Substitutions in an antibody Fv directed at a DUF5348 protein

The surface covered by the binder, on a DUF5348 domain-containing protein from Bacillales, consisted of strands rich in aliphatic and aromatic residues, bordered by loops bearing several basic side chains. All structures and binding effects described here were computed and would need confirmation by experiment.

Target sequence: MKRKIEMCFDPDQDRWYVELNGRNFGLHCGEGFDLYIGGEPFPCRLEMDRHYYIILKDVRFNLRKSDKYMVNV

Starting Fv: VH: QVQLVQSGAEVKKPGASVKVSCKASGYTITKHNINWVRQAPGQGLEWMGEIYPLLGYAYYDEKFQGRVTMTRDTSISTAYMELSRLRSDDTAVYYCARGDWRTFHAFKYWGQGTTVTVSS VL: DIQMTQSPSFLSASVGDRVTITCRASQSIKSWLAWYQQKPEKAPKRLIYKASTLSSGVPSRFSGSGSGTEFTLTISSLQPEDFATYYCQQDKSESVTFGQGTKLEIK

Here is the predicted structure of the unmutated complex.
């Protein structure tokens, strides 16, 4: 079942999260999910060095903390 | 060898738009992001933003948000930067640049630069 | 944004001199700093990345040091081809910022 939900950054906890059923769930490095670009889902994995980034088709994509990303977890 | 080759110099009037191209060779363009940096005459370097060619997704520096659009055509290994509503203080040399996976924003490869002159 | 401030803005020196250029960040960037050399009408050339790692093909007279908020670029024995403008640049944050530059001229 495909669910588009927003992944947002929580600066207080220094991590990305999604809201499911009224609760916030943190995403961890190494965790896989689908990222929606132009309505199409792409499997990716969250990682961190000096920036949070995802690995998508073996390519690095840096996330911006001020942006929201549509995902399926 | 990685090369970034840019389009030629442009002269524009205020209010117009300019679109600069950056053709990549020596690697698959979808493997690395492309950054755009400009330099006004006698001034320092100013980062404008970056595009991830695999997805066509771009991030813009806040200063340029609303005026800049970064795109690509992966079939011809080319990235584009378009700046709209040009002003005289947009006169600058515009560079495309990239790093690699580990150095990311520490740019090893630079285009030759494209001079854009905005004058009435 | 992380602001990068170079000193000096202008430096006059002779061939053979040891020169040092300083770069300060408005907040810690750990070791995520690069140095560039730029000659007139040319694209910048990366000299140093990650504060102290020399880029391939760059002469060993160039070195970088520092961490946190204060960094230095050193040229141990200045050569005629080293007269240029030098920029530091942070690679820590989501946006990229450069120092204002240091112009190094022959005395």
């Amino acid at each position: 079942m495909k669910r588009k939900i927003e992944m947002c950054f929580d600066p207080d906890q220094d991590r990305w999260y999604v809201e499911l059923n009224g609760r916030n769930f943190g995403l961890h490095c190494g965790e896989g999910f689908d990222l929606y670009i132009g309505g199409e889902p792409f499997p990716c994995r969250l990682e961190m060095d000096r920036h949070y980034y995802i690995i998508l088709k073996d390519v690095r994509f840096n996330l911006r903390k001020s942006d929201k990303y549509m995902v399926n977890v | 060898q990685v090369q970034l080759v840019q389009s030629g110099a442009e002269v524009k009037k205020p209010g117009a738009s300019v679109k600069v191209s950056c053709k990549a060779s020596g690697y698959t363009i979808t493997k690395h992001n492309i950054n755009w940096v400009r330099q006004a005459p006698g001034q320092g370097l100013e980062w404008m933003g970056e595009i991830y060619p695999l997805l066509g997704y771009a991030y813009y520096d806040e200063k340029f948000q609303g005026r800049v659009t970064m795109t690509r055509d992966t079939s011809i290994s080319t990235a584009y930067m378009e700046l709209s509503r040009l002003r005289s203080d947009d006169t600058a040399v515009y560079y495309c640049a990239r790093g690699d996976w580990r150095t990311f924003h520490a740019f090893k490869y630079w285009g030759q630069g494209t001079t854009v002159t905005v004058s009435s | 944004d992380i602001q990068m401030t170079q000193s000096p803005s202008f430096l006059s020196a002779s061939v053979g001199d040891r020169v040092t250029i300083t770069c300060r960040a408005s907040q810690s960037i750990k070791s995520w700093l690069a140095w560039y050399q730029q000659k007139p009408e040319k694209a910048p050339k990366r000299l140093i990345y990650k504060a102290s790692t020399l880029s391939s093909g760059v002469p060993s007279r160039f070195s970088g040091s520092g961490s946190g908020t204060e960094f230095t670029l050193t040229i141990s024995s200045l050569q005629p081809e080293d007269f240029a403008t030098y920029y530091c640049q942070q690679d820590k944050s989501e946006s990229v910022t450069f120092g204002q530059g240091t112009k190094l001229e022959i005395k």

Binder residues carry the prefix H: or L: for the heavy or light chain, target residues carry none, and numbering is sequential along each chain. In the starting model, CDR-H2 and CDR-H3 lay over the strands, while the light chain met the loops around Arg50 and Arg64. Each mutant was made from, and compared with, the best design up to that point, termed the reference.

The first mutant combined H:Tyr57→Ile in CDR-H2 with L:Ser95→Asp in CDR-L3. The tyrosine had rested against Phe61 and Tyr69, whereas the serine had no lasting contact. The pair was predicted to be strongly affinity-enhancing and became the reference. The isoleucine packed against Ile37 and the aspartate formed a salt bridge with Arg64, so aliphatic fit and charge complementarity were both plausible contributors.

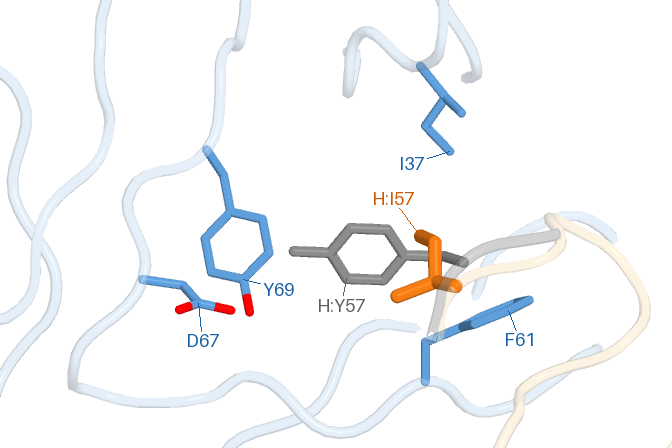
H:Tyr57→Ile, with the old side chain in gray, the new one in orange, and target residues Ile37, Phe61, Asp67 and Tyr69 in blue. Throughout, dashed lines are the polar contacts of just the one model drawn; the text goes by what most predictions agree on, which may be fewer bonds.

H:Lys31→Leu in CDR-H1 was paired with H:Tyr59→Trp in CDR-H2. The lysine had only grazed Val59, but the tyrosine had lain against Arg64 and hydrogen-bonded to Tyr69 and the Asn62 backbone. So edited, the binder was expected to bind far less strongly. No reliable pose emerged, perhaps because the larger indole could not reproduce the tyrosine's hydrogen bonds, although the two substitutions were not separated.

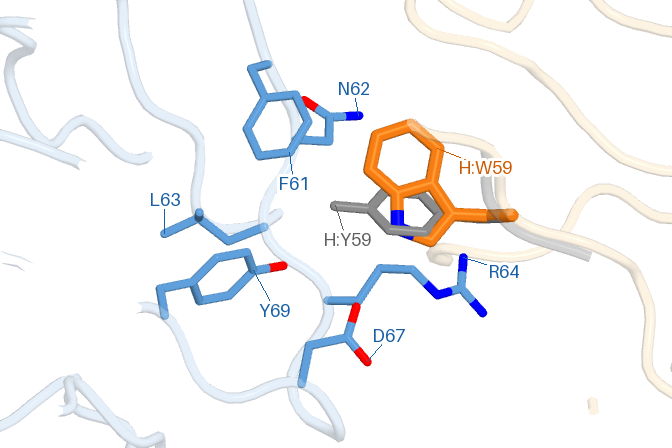
H:Tyr59→Trp near Asn62, Arg64 and Tyr69.

H:Phe104→Pro in CDR-H3 and L:Lys92→Tyr in CDR-L3 replaced a phenylalanine touching Arg60 and Asn62 and a lysine whose backbone bonded to His51. Calculations indicated that the pair favored complex formation, and both were carried forward. The proline retained Arg60, while the tyrosine kept the backbone bond and added packing against Arg50, possibly benefiting from the attraction between aromatic rings and guanidinium groups. H:Trp101 also gained Tyr53 while losing Val59 and its backbone bond to Arg60, and L:Glu94 ceased to pack against Lys65.

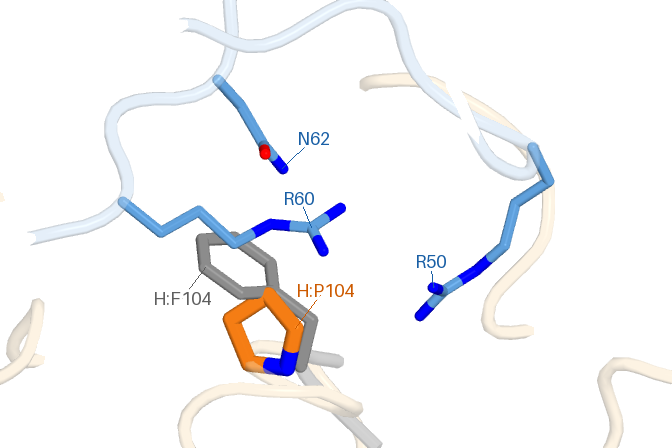
H:Phe104→Pro with Arg50, Arg60 and Asn62.

H:Trp101→Gly and L:Ser93→Gly each removed a side chain. The CDR-H3 tryptophan had covered Tyr53, Ile55 and Arg60, and the serine had bonded to His51 through its backbone. When both glycines were introduced into the reference, predicted binding declined. L:Gly93 preserved the backbone bond, but H:Gly101 scarcely reached Arg60, which suggested lost packing over the strands as the likelier cause.

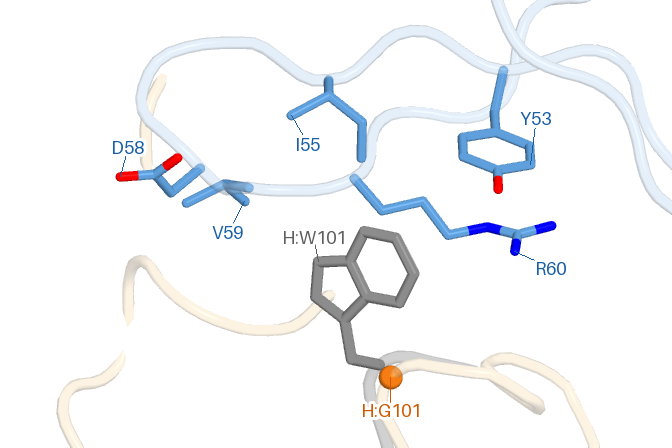
H:Trp101→Gly with Tyr53, Ile55 and Arg60.

H:Tyr59→Ala was combined with L:Glu94→Arg. The tyrosine had engaged Asn62, Arg64 and Tyr69, while the glutamate had packed against Arg64, bonded to it through its own backbone, and hydrogen-bonded to the Lys65 backbone. This mutant was computed to be strongly affinity-lowering and could not be placed with confidence. Loss of the phenol and addition of a positive charge beside a basic loop could each have contributed.

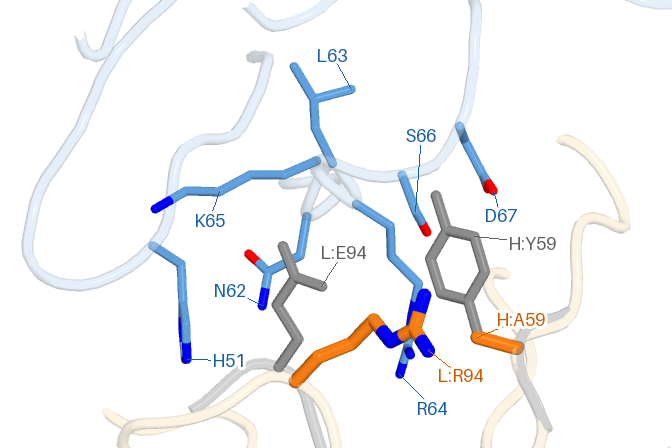
L:Glu94→Arg and H:Tyr59→Ala laid onto the reference pose, with Asn62, Arg64 and Lys65.

H:Ile57→Tyr restored the starting residue where isoleucine had contacted Ile37. With this substitution alone, the binder was predicted to bind less strongly. The tyrosine lay against Tyr69 and hydrogen-bonded to Asp67, and L:Glu94 regained its packing against Lys65, but the Ile37 contact at position 57 was gone. A branched aliphatic group against that strand residue was apparently worth more than the added polar bond.

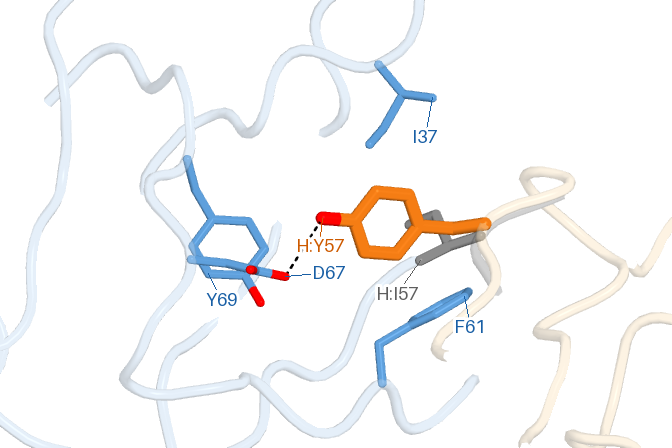
H:Ile57→Tyr with Ile37, Asp67 and Tyr69.

H:Tyr59→Glu and H:Trp101→Val replaced two aromatic residues, the first contacting Asn62, Arg64 and Tyr69 and the second Tyr53, Ile55 and Arg60. Calculations indicated that the pair greatly disfavored complex formation. There was no dependable pose to inspect, but the shorter side chains probably could not span either patch, whatever attraction glutamate might have offered Arg64.

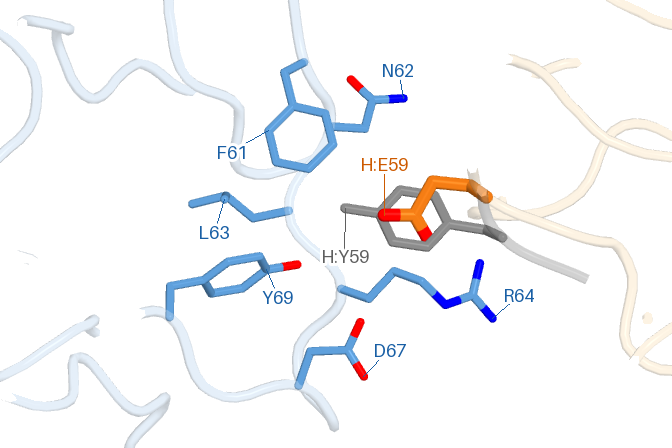
H:Tyr59→Glu near Asn62, Arg64 and Tyr69.

L:Trp32→Gln in CDR-L1 and L:Asp91→Leu in CDR-L3 altered two partners of Arg50, which had lain against the tryptophan and formed a salt bridge and a backbone hydrogen bond with the aspartate. On their introduction, modelled binding fell sharply. The glutamine still met Arg50, but the leucine only brushed His51, and L:Lys50 now sat close to the like-charged Arg50. L:Tyr92 lost its packing and H:Tyr59 its hydrogen bonds. A new salt bridge from H:Arg102 to Asp49 did not compensate, consistent with Arg50 needing an acidic partner.

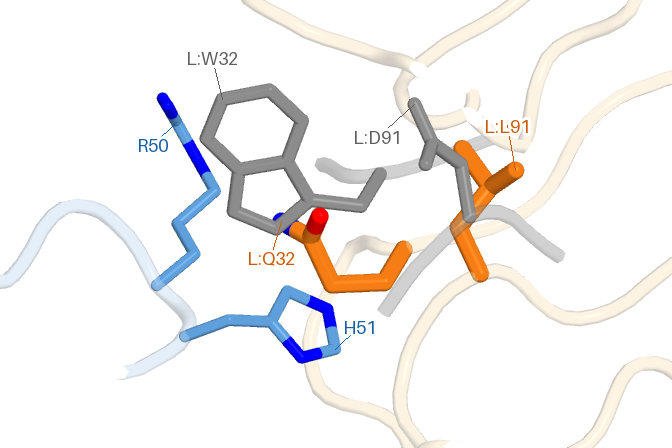
L:Asp91→Leu and L:Trp32→Gln with Arg50 and His51.

H:Tyr52→Arg accompanied L:Tyr92→Asn. The CDR-H2 tyrosine had contacted Arg60 and Phe61 and hydrogen-bonded to the Asn62 backbone, and the light-chain tyrosine had engaged Arg50 and His51. The prediction classed this mutant as strongly affinity-lowering. Its pose was unresolved, though an arginine close to Arg60 could have added repulsion to the loss of aromatic packing.

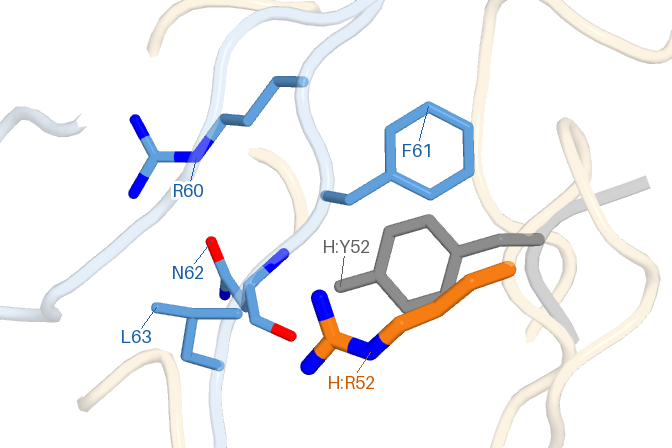
H:Tyr52→Arg laid onto the reference pose, with Arg60, Phe61 and Asn62.

H:Tyr52→Ala removed the same ring from Arg60, Phe61 and Asn62, while H:Arg102→Trp changed a CDR-H3 residue whose backbone had bonded to Arg50. The resulting binder was expected to bind much less strongly. No trustworthy complex was obtained. A gap left at H:52 was a reasonable explanation, but a penalty from the bulky tryptophan could not be excluded.

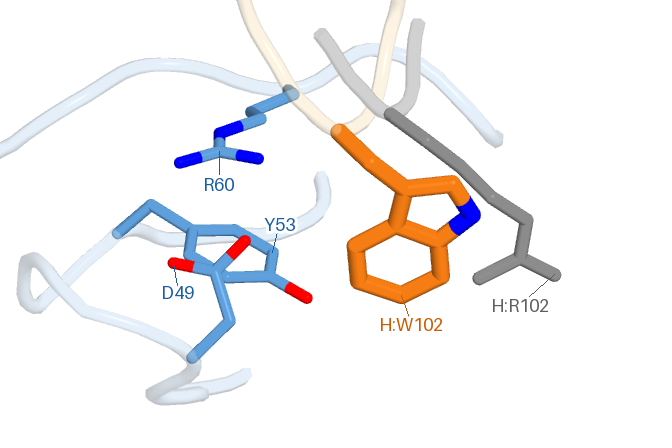
H:Arg102→Trp with Asp49, Tyr53 and Arg60.

H:Trp101→Asp and H:His105→Ser both fell in CDR-H3, where the tryptophan had covered Tyr53, Ile55 and Arg60 and the histidine had lightly touched His51 and Asn62. By calculation, they disfavored complex formation. The aspartate made only marginal contact with Arg60, the serine had no stable partner, and H:Arg102 lost its backbone bond to Arg50. An opposite charge near Arg60 thus seemed a poor replacement for a broad ring.

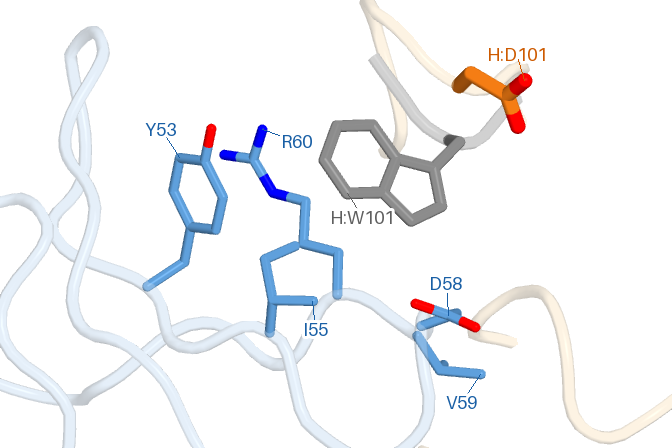
H:Trp101→Asp with Tyr53, Ile55 and Arg60.

H:Arg102→Tyr was examined alone, at a position that had engaged Arg50 through the main chain. When it was introduced, predicted binding held about steady, and the reference was retained. The tyrosine made the same backbone bond, which probably explained why the side chain mattered little.

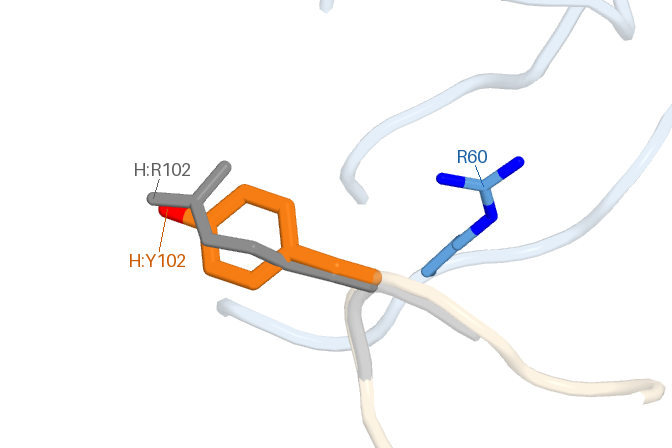
H:Arg102→Tyr shown with Arg60.

H:Thr103→Asp changed the neighboring residue, which had made only glancing contact with Arg50. The mutant was predicted to be affinity-enhancing and became the reference. The aspartate formed a salt bridge with Arg50 alongside that of L:Asp91. L:Tyr92 no longer packed against this arginine, so the added charge pairing appeared to outweigh the lost aromatic contact.

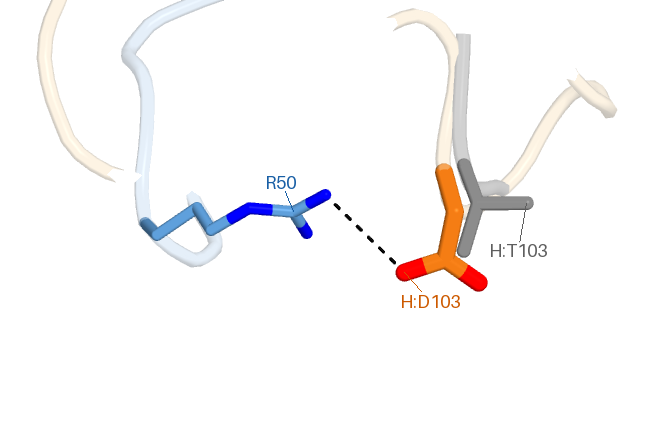
H:Thr103→Asp beside Arg50.

L:Tyr92→Asn and L:Glu94→Asp shortened two CDR-L3 side chains. The tyrosine had bonded to His51 through its backbone, and the glutamate had engaged Arg64 and Lys65. Edited in this way, the binder was predicted to bind far less strongly. The aspartate kept those partners and added hydrogen bonds to Ser66, but the asparagine merely skimmed His51 and Lys65. Although H:Trp101 regained its backbone bond to Arg60, H:Glu50 lost a salt bridge with Arg64, H:Leu55 left Phe61, and H:Tyr59 lost its bond to Asn62. The cost may therefore have come from a shift across the interface.

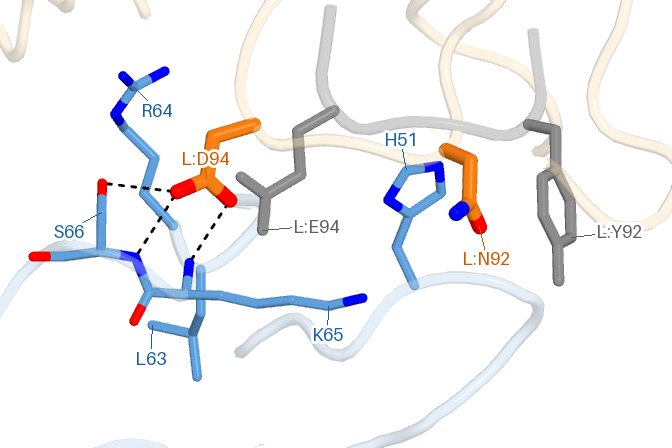
L:Glu94→Asp and L:Tyr92→Asn with His51, Arg64, Lys65 and Ser66.

H:Tyr52→Phe removed only the hydroxyl from a residue that had packed against Phe61 and Asn62 and hydrogen-bonded to the Asn62 backbone. Calculations indicated that this disfavored complex formation. The ring stayed on Phe61, but the Asn62 contacts disappeared, as did the salt bridge between H:Glu50 and Arg64. The hydroxyl presumably helped anchor CDR-H2 to the strand.

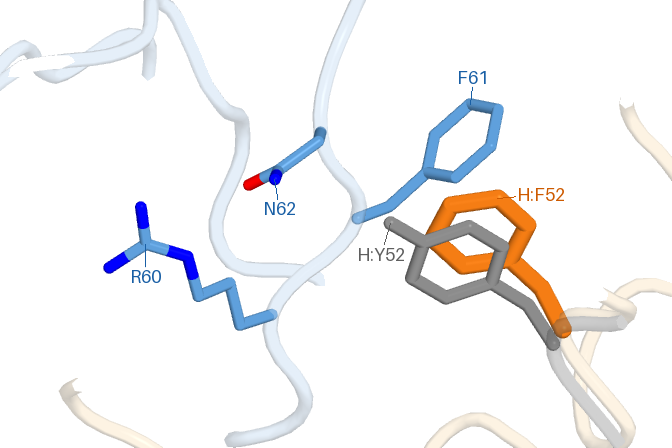
H:Tyr52→Phe with Arg60, Phe61 and Asn62.

H:Tyr59→Asp and H:Pro104→Arg replaced the tyrosine engaging Asn62, Arg64 and Tyr69 and the proline resting on Arg60. When both entered the reference, predicted binding declined steeply. No convincing pose was found. Repulsion from Arg60 was possible, and the result matched those of the other mutants lacking H:Tyr59.

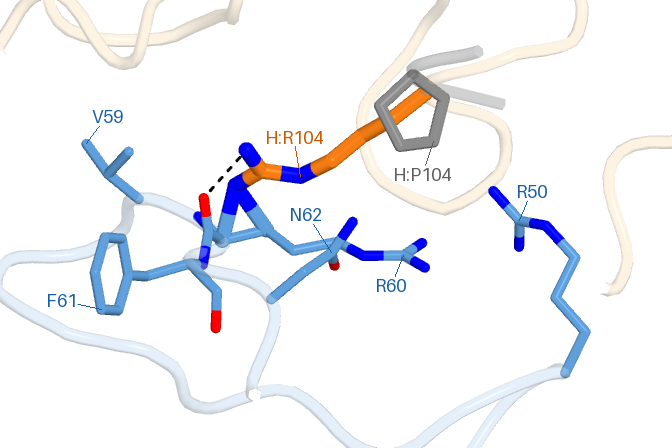
H:Pro104→Arg with Arg50, Arg60 and Asn62.

The best design overall carried H:Tyr57→Ile, H:Thr103→Asp, H:Phe104→Pro, L:Lys92→Tyr and L:Ser95→Asp. It ranked far above the start in predicted binding, and its interface was modelled with confidence.

Final Fv: VH: QVQLVQSGAEVKKPGASVKVSCKASGYTITKHNINWVRQAPGQGLEWMGEIYPLLGIAYYDEKFQGRVTMTRDTSISTAYMELSRLRSDDTAVYYCARGDWRDPHAFKYWGQGTTVTVSS VL: DIQMTQSPSFLSASVGDRVTITCRASQSIKSWLAWYQQKPEKAPKRLIYKASTLSSGVPSRFSGSGSGTEFTLTISSLQPEDFATYYCQQDYSEDVTFGQGTKLEIK

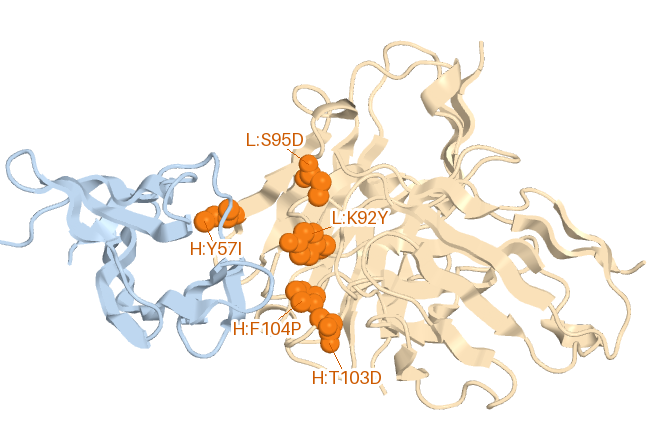
The whole final complex, with the target in pale blue, the binder in pale orange, and side chains differing from the start as orange spheres.

Over the strands, the predictions favored hydrophobic packing secured by hydrogen bonds to the Asn62 backbone. Single substitutions supported tyrosine over phenylalanine at H:52 and isoleucine over tyrosine at H:57, beside the unvaried H:Leu54 and H:Leu55. Tyrosine at H:59 and tryptophan at H:101 also appeared important, though each was replaced only in double mutants. At the basic loops, the predictions favored carboxylates, with L:Asp91 and H:Asp103 around Arg50, next to L:Trp32, and H:Glu50, L:Glu94 and L:Asp95 around Arg64. H:Pro104 and L:Tyr92 were favored as a pair, and H:102 accepted either arginine or tyrosine. The predictions argued against removing the central aromatic rings, placing positive charges near Arg60 or Arg64, depriving Arg50 of an acidic partner, or shortening L:Tyr92 and L:Glu94 together.